The target is an enzyme of heme biosynthesis from a Flammeovirgaceae bacterium.

Target sequence: MNIKRVKKLQKLLEKNPLDPFLIYAMTLEFLGKNNEFCLASFRKLLNEFPDYLPTYYQAAKLFADCGYVKEARATYELGIKKTELSKEIKALEEIKNAFKNFELEHEN

Starting minibinder sequence: MEELRRRARERMREAYREVEREYGDLGLPDEDEIFDAVLDHVESGFTVDVEAILRRFEGGMSFTEQSRLRDVVIALRDAVLEVLEED

Folding the sequences together gives this model.
Amino acid sequence: MNIKRVKKLQKLLEKNPLDPFLIYAMTLEFLGKNNEFCLASFRKLLNEFPDYLPTYYQAAKLFADCGYVKEARATYELGIKKTELSKEIKALEEIKNAFKNFELEHEN
Amino acid sequence: MEELRRRARERMREAYREVEREYGDLGLPDEDEIFDAVLDHVESGFTVDVEAILRRFEGGMSFTEQSRLRDVVIALRDAVLEVLEED
């Protein structure tokens, strides 16, 4: 967690509380520190900002790490589809590779 | 409005240099293009975000590579907000 950046994010969120960039950035600062907050925040992002593509990559990883295997799979699959439609080649390769690793680790 | 934009760019350049000192070579395109994208984002309100900025960078970035850009954009948005609060 970067305390200086968290303070900047808090101030920015006070002015723009529904900005998915800011919500996502704040969520990342709490990864490994507060899973309950991160899970709730990622679920909010997926529900309210389904076209904010970075969410899918990070949320699916956390869902899998926390044992929510069906939710992780759904998140990876939708994230891959949306990233393909955006034509973000590097991001697509990254999330596809993460999904492949997920399938090796969590699926029978 | 033009004076505010000029002050915002000056403050953003200072913030950019601070991030650059933390990370070293950022590997990002022309900083003035990033500043323009951030100012457009702030002026349009809520919804212009990293996607609009990323369209200015040929070749794209993985979600992991976007980490440096995100930290830069946070610092730049904070710098612009500070300028707005001075008025």
């Amino acid at each position: 967690m970067n305390i200086k950046r968290v303070k900047k994010l808090q101030k920015l969120l006070e002015k723009n509380p529904l900005d998915p960039f800011l919500i996502y950035a704040m969520t990342l600062e709490f990864l490994g520190k507060n899973n309950e907050f991160c899970l709730a925040s990622f679920r909010k992002l997926l529900n309210e900002f389904p076209d904010y593509l970075p969410t899918y990559y990070q949320a699916a990883k956390l869902f899998a790490d926390c044992g929510y295997v069906k939710e992780a799979r759904a998140t990876y699959e939708l994230g891959i589809k949306k990233t393909e439609l955006s034509k973000e080649i590097k991001a697509l390769e990254e999330i596809k590779n993460a999904f492949k690793n997920f399938e090796l680790e969590h699926e029978n | 409005m033009e004076e505010l934009r000029r002050r915002a760019r000056e403050r953003m350049r200072e913030a950019y240099r601070e991030v650059e000192r933390e990370y070293g070579d950022l590997g990002l395109p022309d900083e003035d293009e990033i500043f323009d994208a951030v100012l457009d984002h702030v002026e349009s309100g809520f919804t212009v975000d990293v996607e609009a900025i990323l369209r200015r960078f040929e070749g794209g970035m993985s979600f992991t590579e976007q980490s440096r850009l995100r930290d830069v954009v946070i610092a730049l948005r904070d710098a612009v907000l500070e300028v707005l609060e001075e008025d």

All structures and effects described here are computed predictions, plausible but not verified by measurement.

The first design alters the binder by Phe46→Gly in helix 3 and Gln66→His in helix 4. Phe46 only grazes the target's Asn16 and Asp19, and Gln66 its Pro54. The predicted grip is greatly loosened relative to the starting design. Gly46 has no stable partner, His66 brushes target Phe21 and Tyr52, and the binder shifts, with its Leu54 replacing its Val73 against Phe21. Glycine may destabilize helix 3, but the two effects cannot be separated.

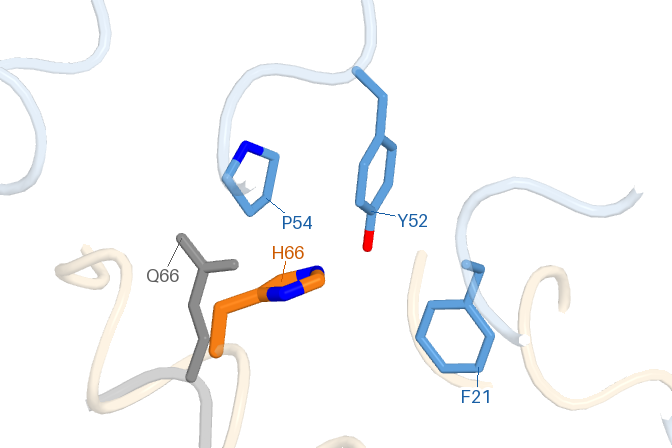
Gln66→His near target Phe21, Tyr52 and Pro54, with the old side chain gray, the new one orange and target residues blue. Dashes in these pictures mark polar contacts in a single prediction; only those that persist from model to model count as bonds in the text.

Asp78→Gln replaces a helix 4 residue that lies against target Lys8 and forms a salt bridge with target Lys11. The design is predicted to fall far below the running best, still the starting sequence. Gln78 keeps the Lys8 contact but loses the salt bridge, which suggests that the negative charge matters here.

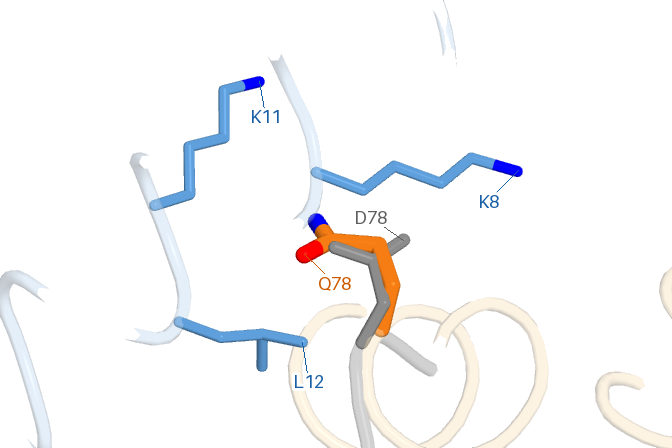
Asp78→Gln with target Lys8, Lys11 and Leu12.

The next design combines Phe63→Leu and Val73→Ile in helix 4. Phe63 sits among the target's Leu53, Pro54, Tyr57, Ala91 and Ile95, while Val73 meets its Phe21. Our model suggests that the pair severely hinders recognition. No reliable placement emerges, so new contacts are unknown. Leucine may underfill the hydrophobic pocket, although Ile73 could also contribute.

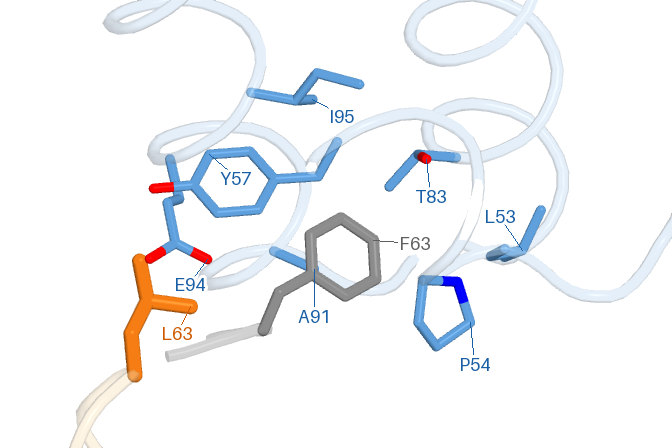
Phe63→Leu laid onto the earlier pose, with target Leu53, Pro54, Tyr57, Thr83, Ala91, Glu94 and Ile95.

Phe46→Glu, at the lightly engaged helix 3 position, accompanies Arg77→Leu in helix 4. Arg77 contacts the target's Leu12 and Leu22 and pairs with its Asp19. Our model estimates that binding is greatly diminished. Neither new residue holds a contact, and binder Val73 and Ile74 leave target Phe21. Losing arginine's reach and charge, or adding an acid near Asp19, could be responsible.

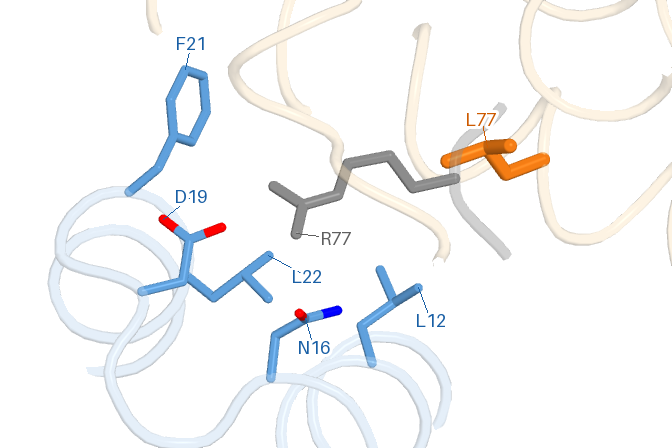
Arg77→Leu with target Leu12, Asn16, Asp19, Phe21 and Leu22.

The binder is altered by Leu81→Val, late in helix 4, where leucine rests against target Lys11 and Lys15. Its modelled grip is loosened. Val81 only skims those lysines and target Leu12, so in this pose the shorter side chain probably lacks the reach to pack well.

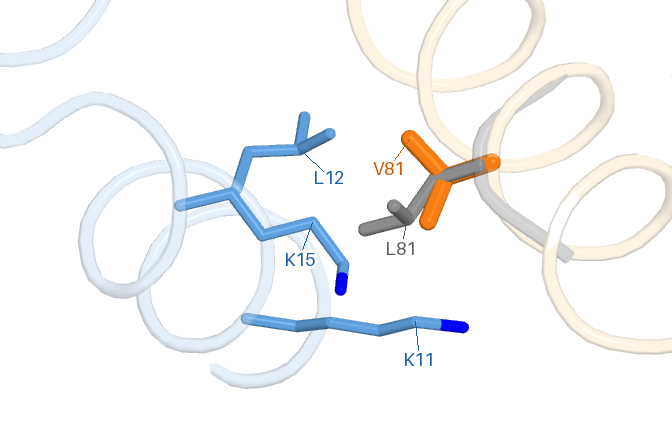
Leu81→Val with target Lys11, Leu12 and Lys15.

Asp49→Tyr in helix 3 is paired with Arg70→Asn in helix 4. Both original residues touch the target's Phe21, and Arg70 extends to its Tyr24 and Ala25. In the predictions, this pair underperforms the running best. Asn70 retains only Phe21, Tyr49 makes no lasting contact, and binder Val50 also loses Phe21. Poorer coverage of that ring may explain the decline, though neither substitution is isolated.

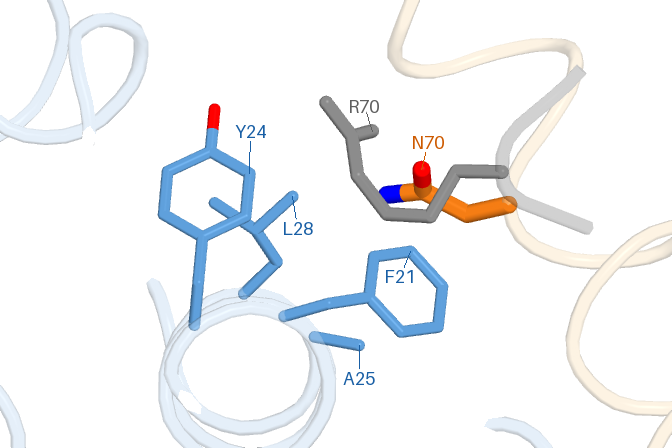
Arg70→Asn with target Phe21, Tyr24, Ala25 and Leu28.

Gln66→Glu adds a charge to a binder position in marginal contact with target Pro54. Our model suggests that it strongly hinders recognition. The binder cannot be placed with confidence. Since the side chain hardly changes size, charge is the likely cause, perhaps through repulsion from target acids such as Glu94.

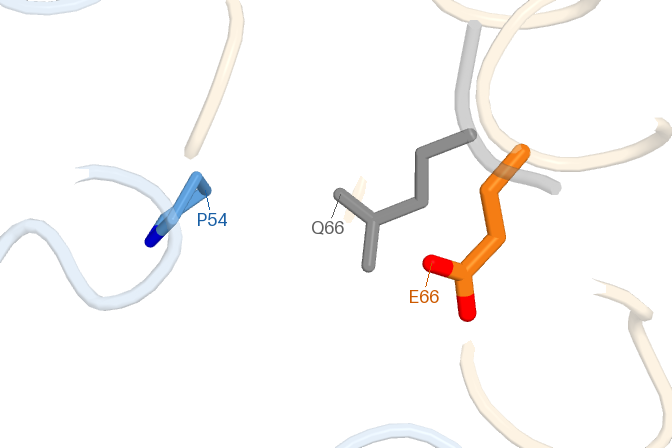
Gln66→Glu laid onto the earlier pose, with target Pro54.

Ala75→Gly removes a methyl group from a helix 4 residue that grazes target Lys8. Our model estimates that this diminishes binding. Gly75 still grazes Lys8, and binder Glu22 gains a salt bridge to target Arg5. The contacts do not explain the loss, which may reflect glycine's weak tendency to form helices.

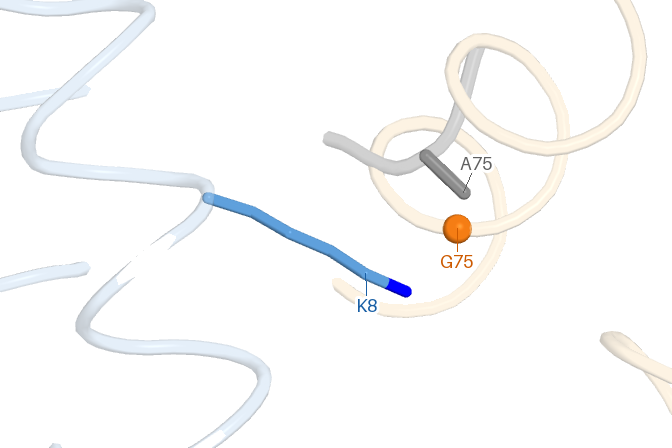
Ala75→Gly with target Lys8.

The starting binder is next altered by Asp49→Thr and Arg70→Ala, replacing two residues that contact target Phe21, with the arginine also reaching target Tyr24 and Ala25. Its predicted grip is tightened, and both substitutions are carried forward in the new running best. Ala70 still touches Phe21, while Thr49 has no steady partner. The pose shifts, and binder Phe46 now packs against target Leu12 and Phe21, with a backbone hydrogen bond to target Asp19. Some packing against target Arg5 and Lys90 is lost. A very small residue at position 70 may let the binder settle so that Phe46 engages, but the gain belongs to the pair.

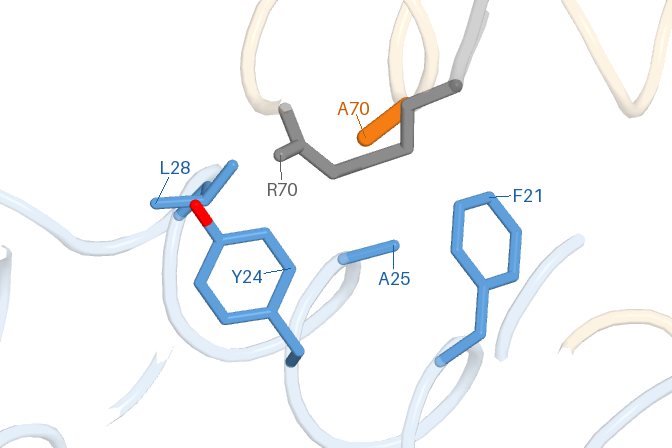
Arg70→Ala with target Phe21, Tyr24, Ala25 and Leu28.

Leu54→Glu changes a helix 3 residue that lightly touches target Glu88. The design is predicted to underperform the new running best by a wide margin. Glu54 puts its negative charge close to Glu88, and binder Phe46 loses target Leu12, Asp19 and Phe21. Repulsion between the acids plausibly unseats helix 3.

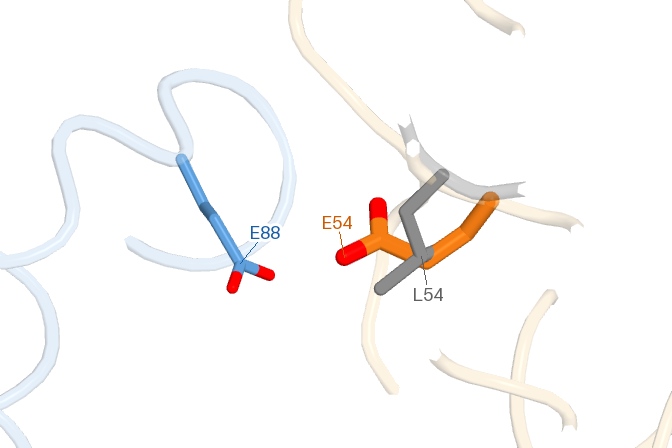
Leu54→Glu with target Glu88.

Phe46→Arg replaces the binder ring that now lies against target Leu12, Phe21 and Leu22. Our model suggests that recognition is sharply impaired. Arg46 finds no stable contact, and its neighbor Thr47 loses hydrogen bonds to target Asp19 and packing with target Pro20. A charged, flexible side chain appears ill suited to this hydrophobic patch.

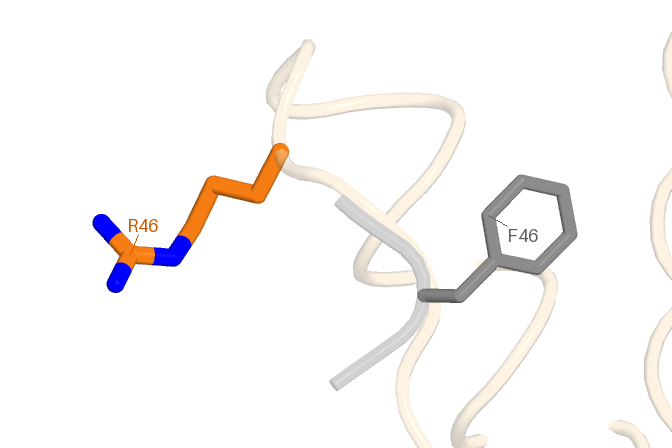
Phe46→Arg, with the old binder laid onto the new pose and no target residue close enough to draw.

Phe46→Leu and Val73→Ile keep both binder positions hydrophobic. Both original residues contact the target's Phe21, and Phe46 also meets its Leu12 and Leu22. Our model estimates much weaker binding. Ile73 maintains the Phe21 contact, but Leu46 disengages, and binder Thr47 again loses target Asp19 and Pro20. This points to a need for the aromatic ring, without excluding an effect of Ile73.

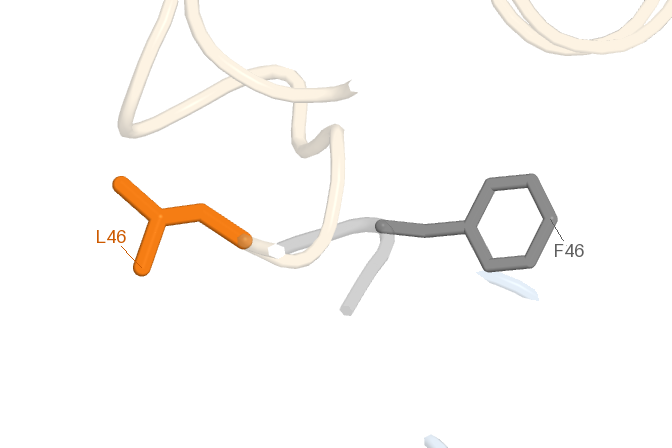
Phe46→Leu, with the old binder laid onto the new pose and no target residue within drawing range.

The binder is altered by Gly59→Ala in the loop before helix 4, where its backbone hydrogen-bonds to the backbone of target Ile89 and Lys90. Its expected grip is greatly loosened. No dependable pose results. The loop may need a conformation, or a closeness of approach, that even a methyl group obstructs.

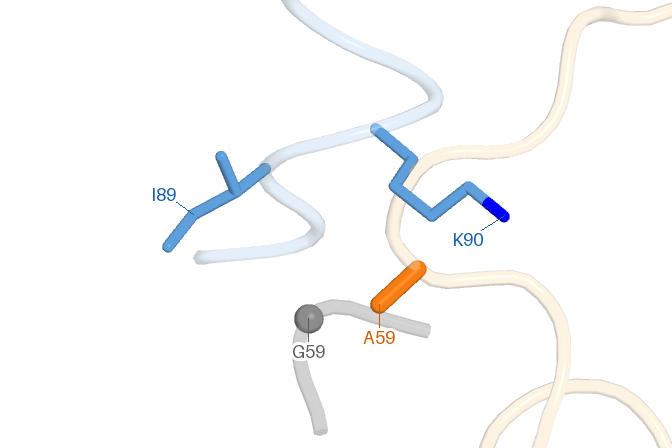
Gly59→Ala laid onto the earlier pose, with target Ile89 and Lys90.

Phe46→Tyr and Gly59→Asp change both the ring against target Leu12, Phe21 and Leu22 and the loop residue bonded to target Ile89 and Lys90. The computed standing is far below the running best, and the placement is too uncertain to assign contacts. Given the alanine result, losing glycine could suffice, so tolerance for tyrosine remains unknown.

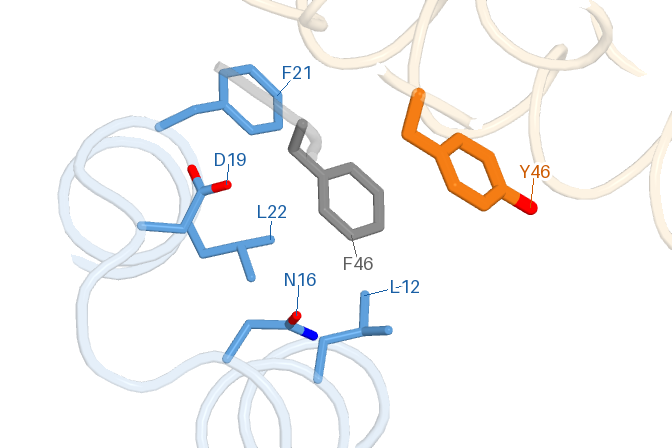
Phe46→Tyr laid onto the earlier pose, with target Leu12, Asn16, Asp19, Phe21 and Leu22.

Met61→Gln changes another residue of that binder loop, one in light contact with target Glu88, Lys90 and Ala91. Our model suggests that it strongly hinders recognition. Gln61 still brushes Lys90 and Ala91, but binder Phe46 and Thr47 lose their backbone hydrogen bonds to target Asp19, even as new contacts form with target Arg5, Lys8 and Tyr24. The local contacts explain little, though methionine may help shape the loop and so position helix 3.

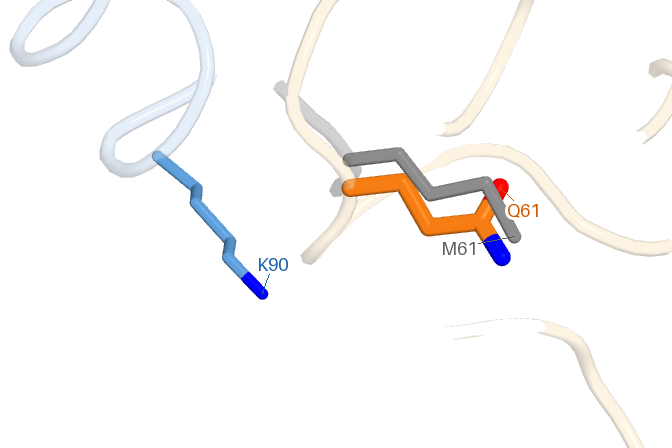
Met61→Gln with target Lys90.

Gly59→Val replaces the glycine bonded to the backbone of target Ile89 and Lys90, while Gln66→Met replaces a binder residue that now hydrogen-bonds to target Glu88. Our model estimates that together they greatly diminish binding. The pose is unresolved. Branched valine probably strains the loop, and methionine lacks glutamine's hydrogen-bonding amide, so either could contribute.

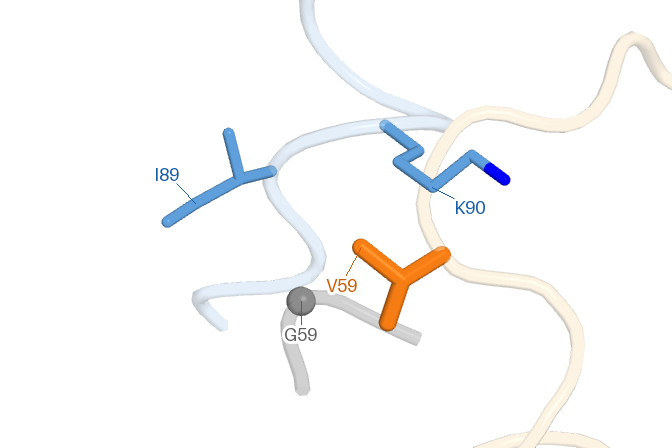
Gly59→Val laid onto the earlier pose, with target Ile89 and Lys90.

Gln66→Ala and Ile74→Val shorten two helix 4 side chains. Gln66 bonds to the target's Glu88, and Ile74 nestles among its Lys8, Leu9, Leu12 and Phe21. The predicted grip is much looser. Ala66 has no stable contact, Val74 keeps only Leu9 and Phe21, and the binder shifts, pulling its Phe46 off target Leu12 and Phe21. The original side chains may help hold the pose, though their shares are unclear.

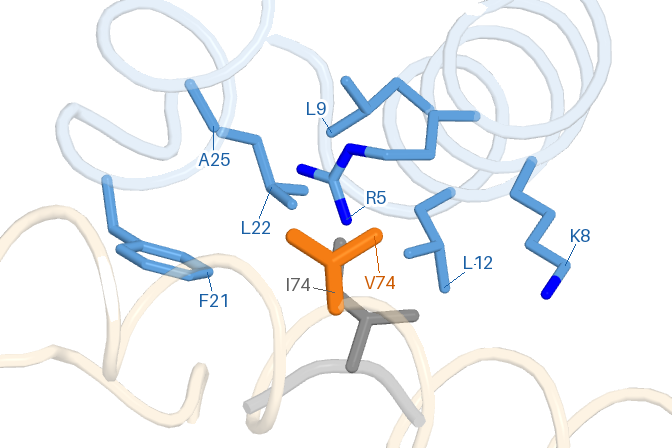
Ile74→Val with target Arg5, Lys8, Leu9, Leu12, Phe21, Leu22 and Ala25.

Leu81→Val is tried again, now in the binder carrying Thr49 and Ala70, where Leu81 has no lasting contact with the target. The design is predicted to outperform the running best, and Val81 is carried forward. Valine has no stable partner either. Elsewhere, binder Glu22 gains a salt bridge to target Arg5 and binder Asp71 packs against that arginine, while binder Ile74 loses target Leu12. Shortening position 81 probably costs little once it no longer rests on the target's lysines, but its own contacts do not explain the gain.

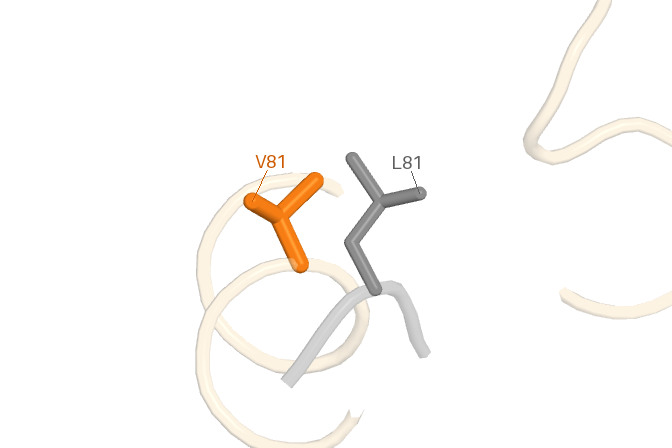
Leu81→Val, with no target residue near enough to draw.

Val50→Met and Glu51→Ala change adjacent helix 3 residues. Val50 lies against target Phe21, while Glu51 has no regular partner. Our model suggests that the pair greatly hinders recognition. Met50 keeps Phe21 and adds a backbone hydrogen bond to target Asp19, and Ala51 meets target Pro20. The binder shifts, however, so that its Phe46 loses target Leu12 and Asp19 and its Glu22 loses the salt bridge to target Arg5. The new contacts seem to displace a better arrangement, though neither substitution is isolated.

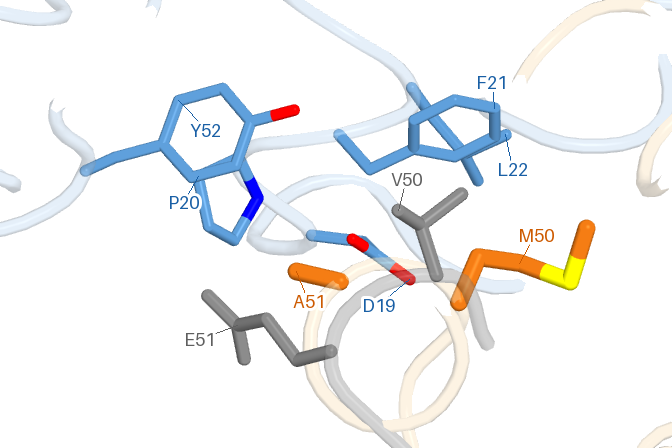
Val50→Met and Glu51→Ala, with the old binder laid onto the new pose and target Asp19, Pro20, Phe21, Leu22 and Tyr52.

The best design overall carries Asp49→Thr, Arg70→Ala and Leu81→Val. It is predicted to far outperform the starting design, and its interface is modelled with confidence.

Final minibinder sequence: MEELRRRARERMREAYREVEREYGDLGLPDEDEIFDAVLDHVESGFTVTVEAILRRFEGGMSFTEQSRLADVVIALRDAVVEVLEED

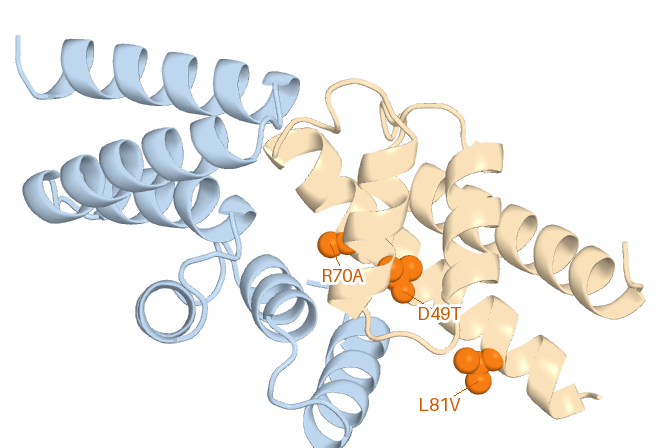
The whole final complex, with the target pale blue, the binder pale orange and the side chains that differ from the start as orange spheres.

The predictions favor a binder that covers two hydrophobic areas of this target. At the first, binder Phe46 lies against target Leu12, Phe21 and Leu22, while the nonpolar binder residues Val50, Ala70, Val73 and Ile74 surround target Phe21. A very small residue at position 70 is favored in combination with Thr49. At the second, binder Phe63 sits among target Leu53, Pro54, Tyr57, Ala91 and Ile95. Phenylalanine appears preferable to leucine at both 46 and 63, although each leucine is tested only alongside Val73→Ile.

Around these areas, the favored binder keeps Gly59 for a close backbone approach to target Lys90, with Met61 in the same loop. Neutral polar side chains supply hydrogen bonds, from Thr47 to target Asp19, Thr64 to target Glu94 and Gln66 to target Glu88. Binder acids meet the target's basic residues, with Glu22 and Asp71 at Arg5, Glu65 at Lys90 and Asp78 at Lys8. The predictions disfavor acids at binder positions 54 and 66 near target Glu88, arginine at 46, a side chain at 59, glutamine at 61, glycine at helical position 75 and loss of the charge at 78. At position 81 the preference appears to follow the pose, with leucine favored while it reaches the target and valine once it does not.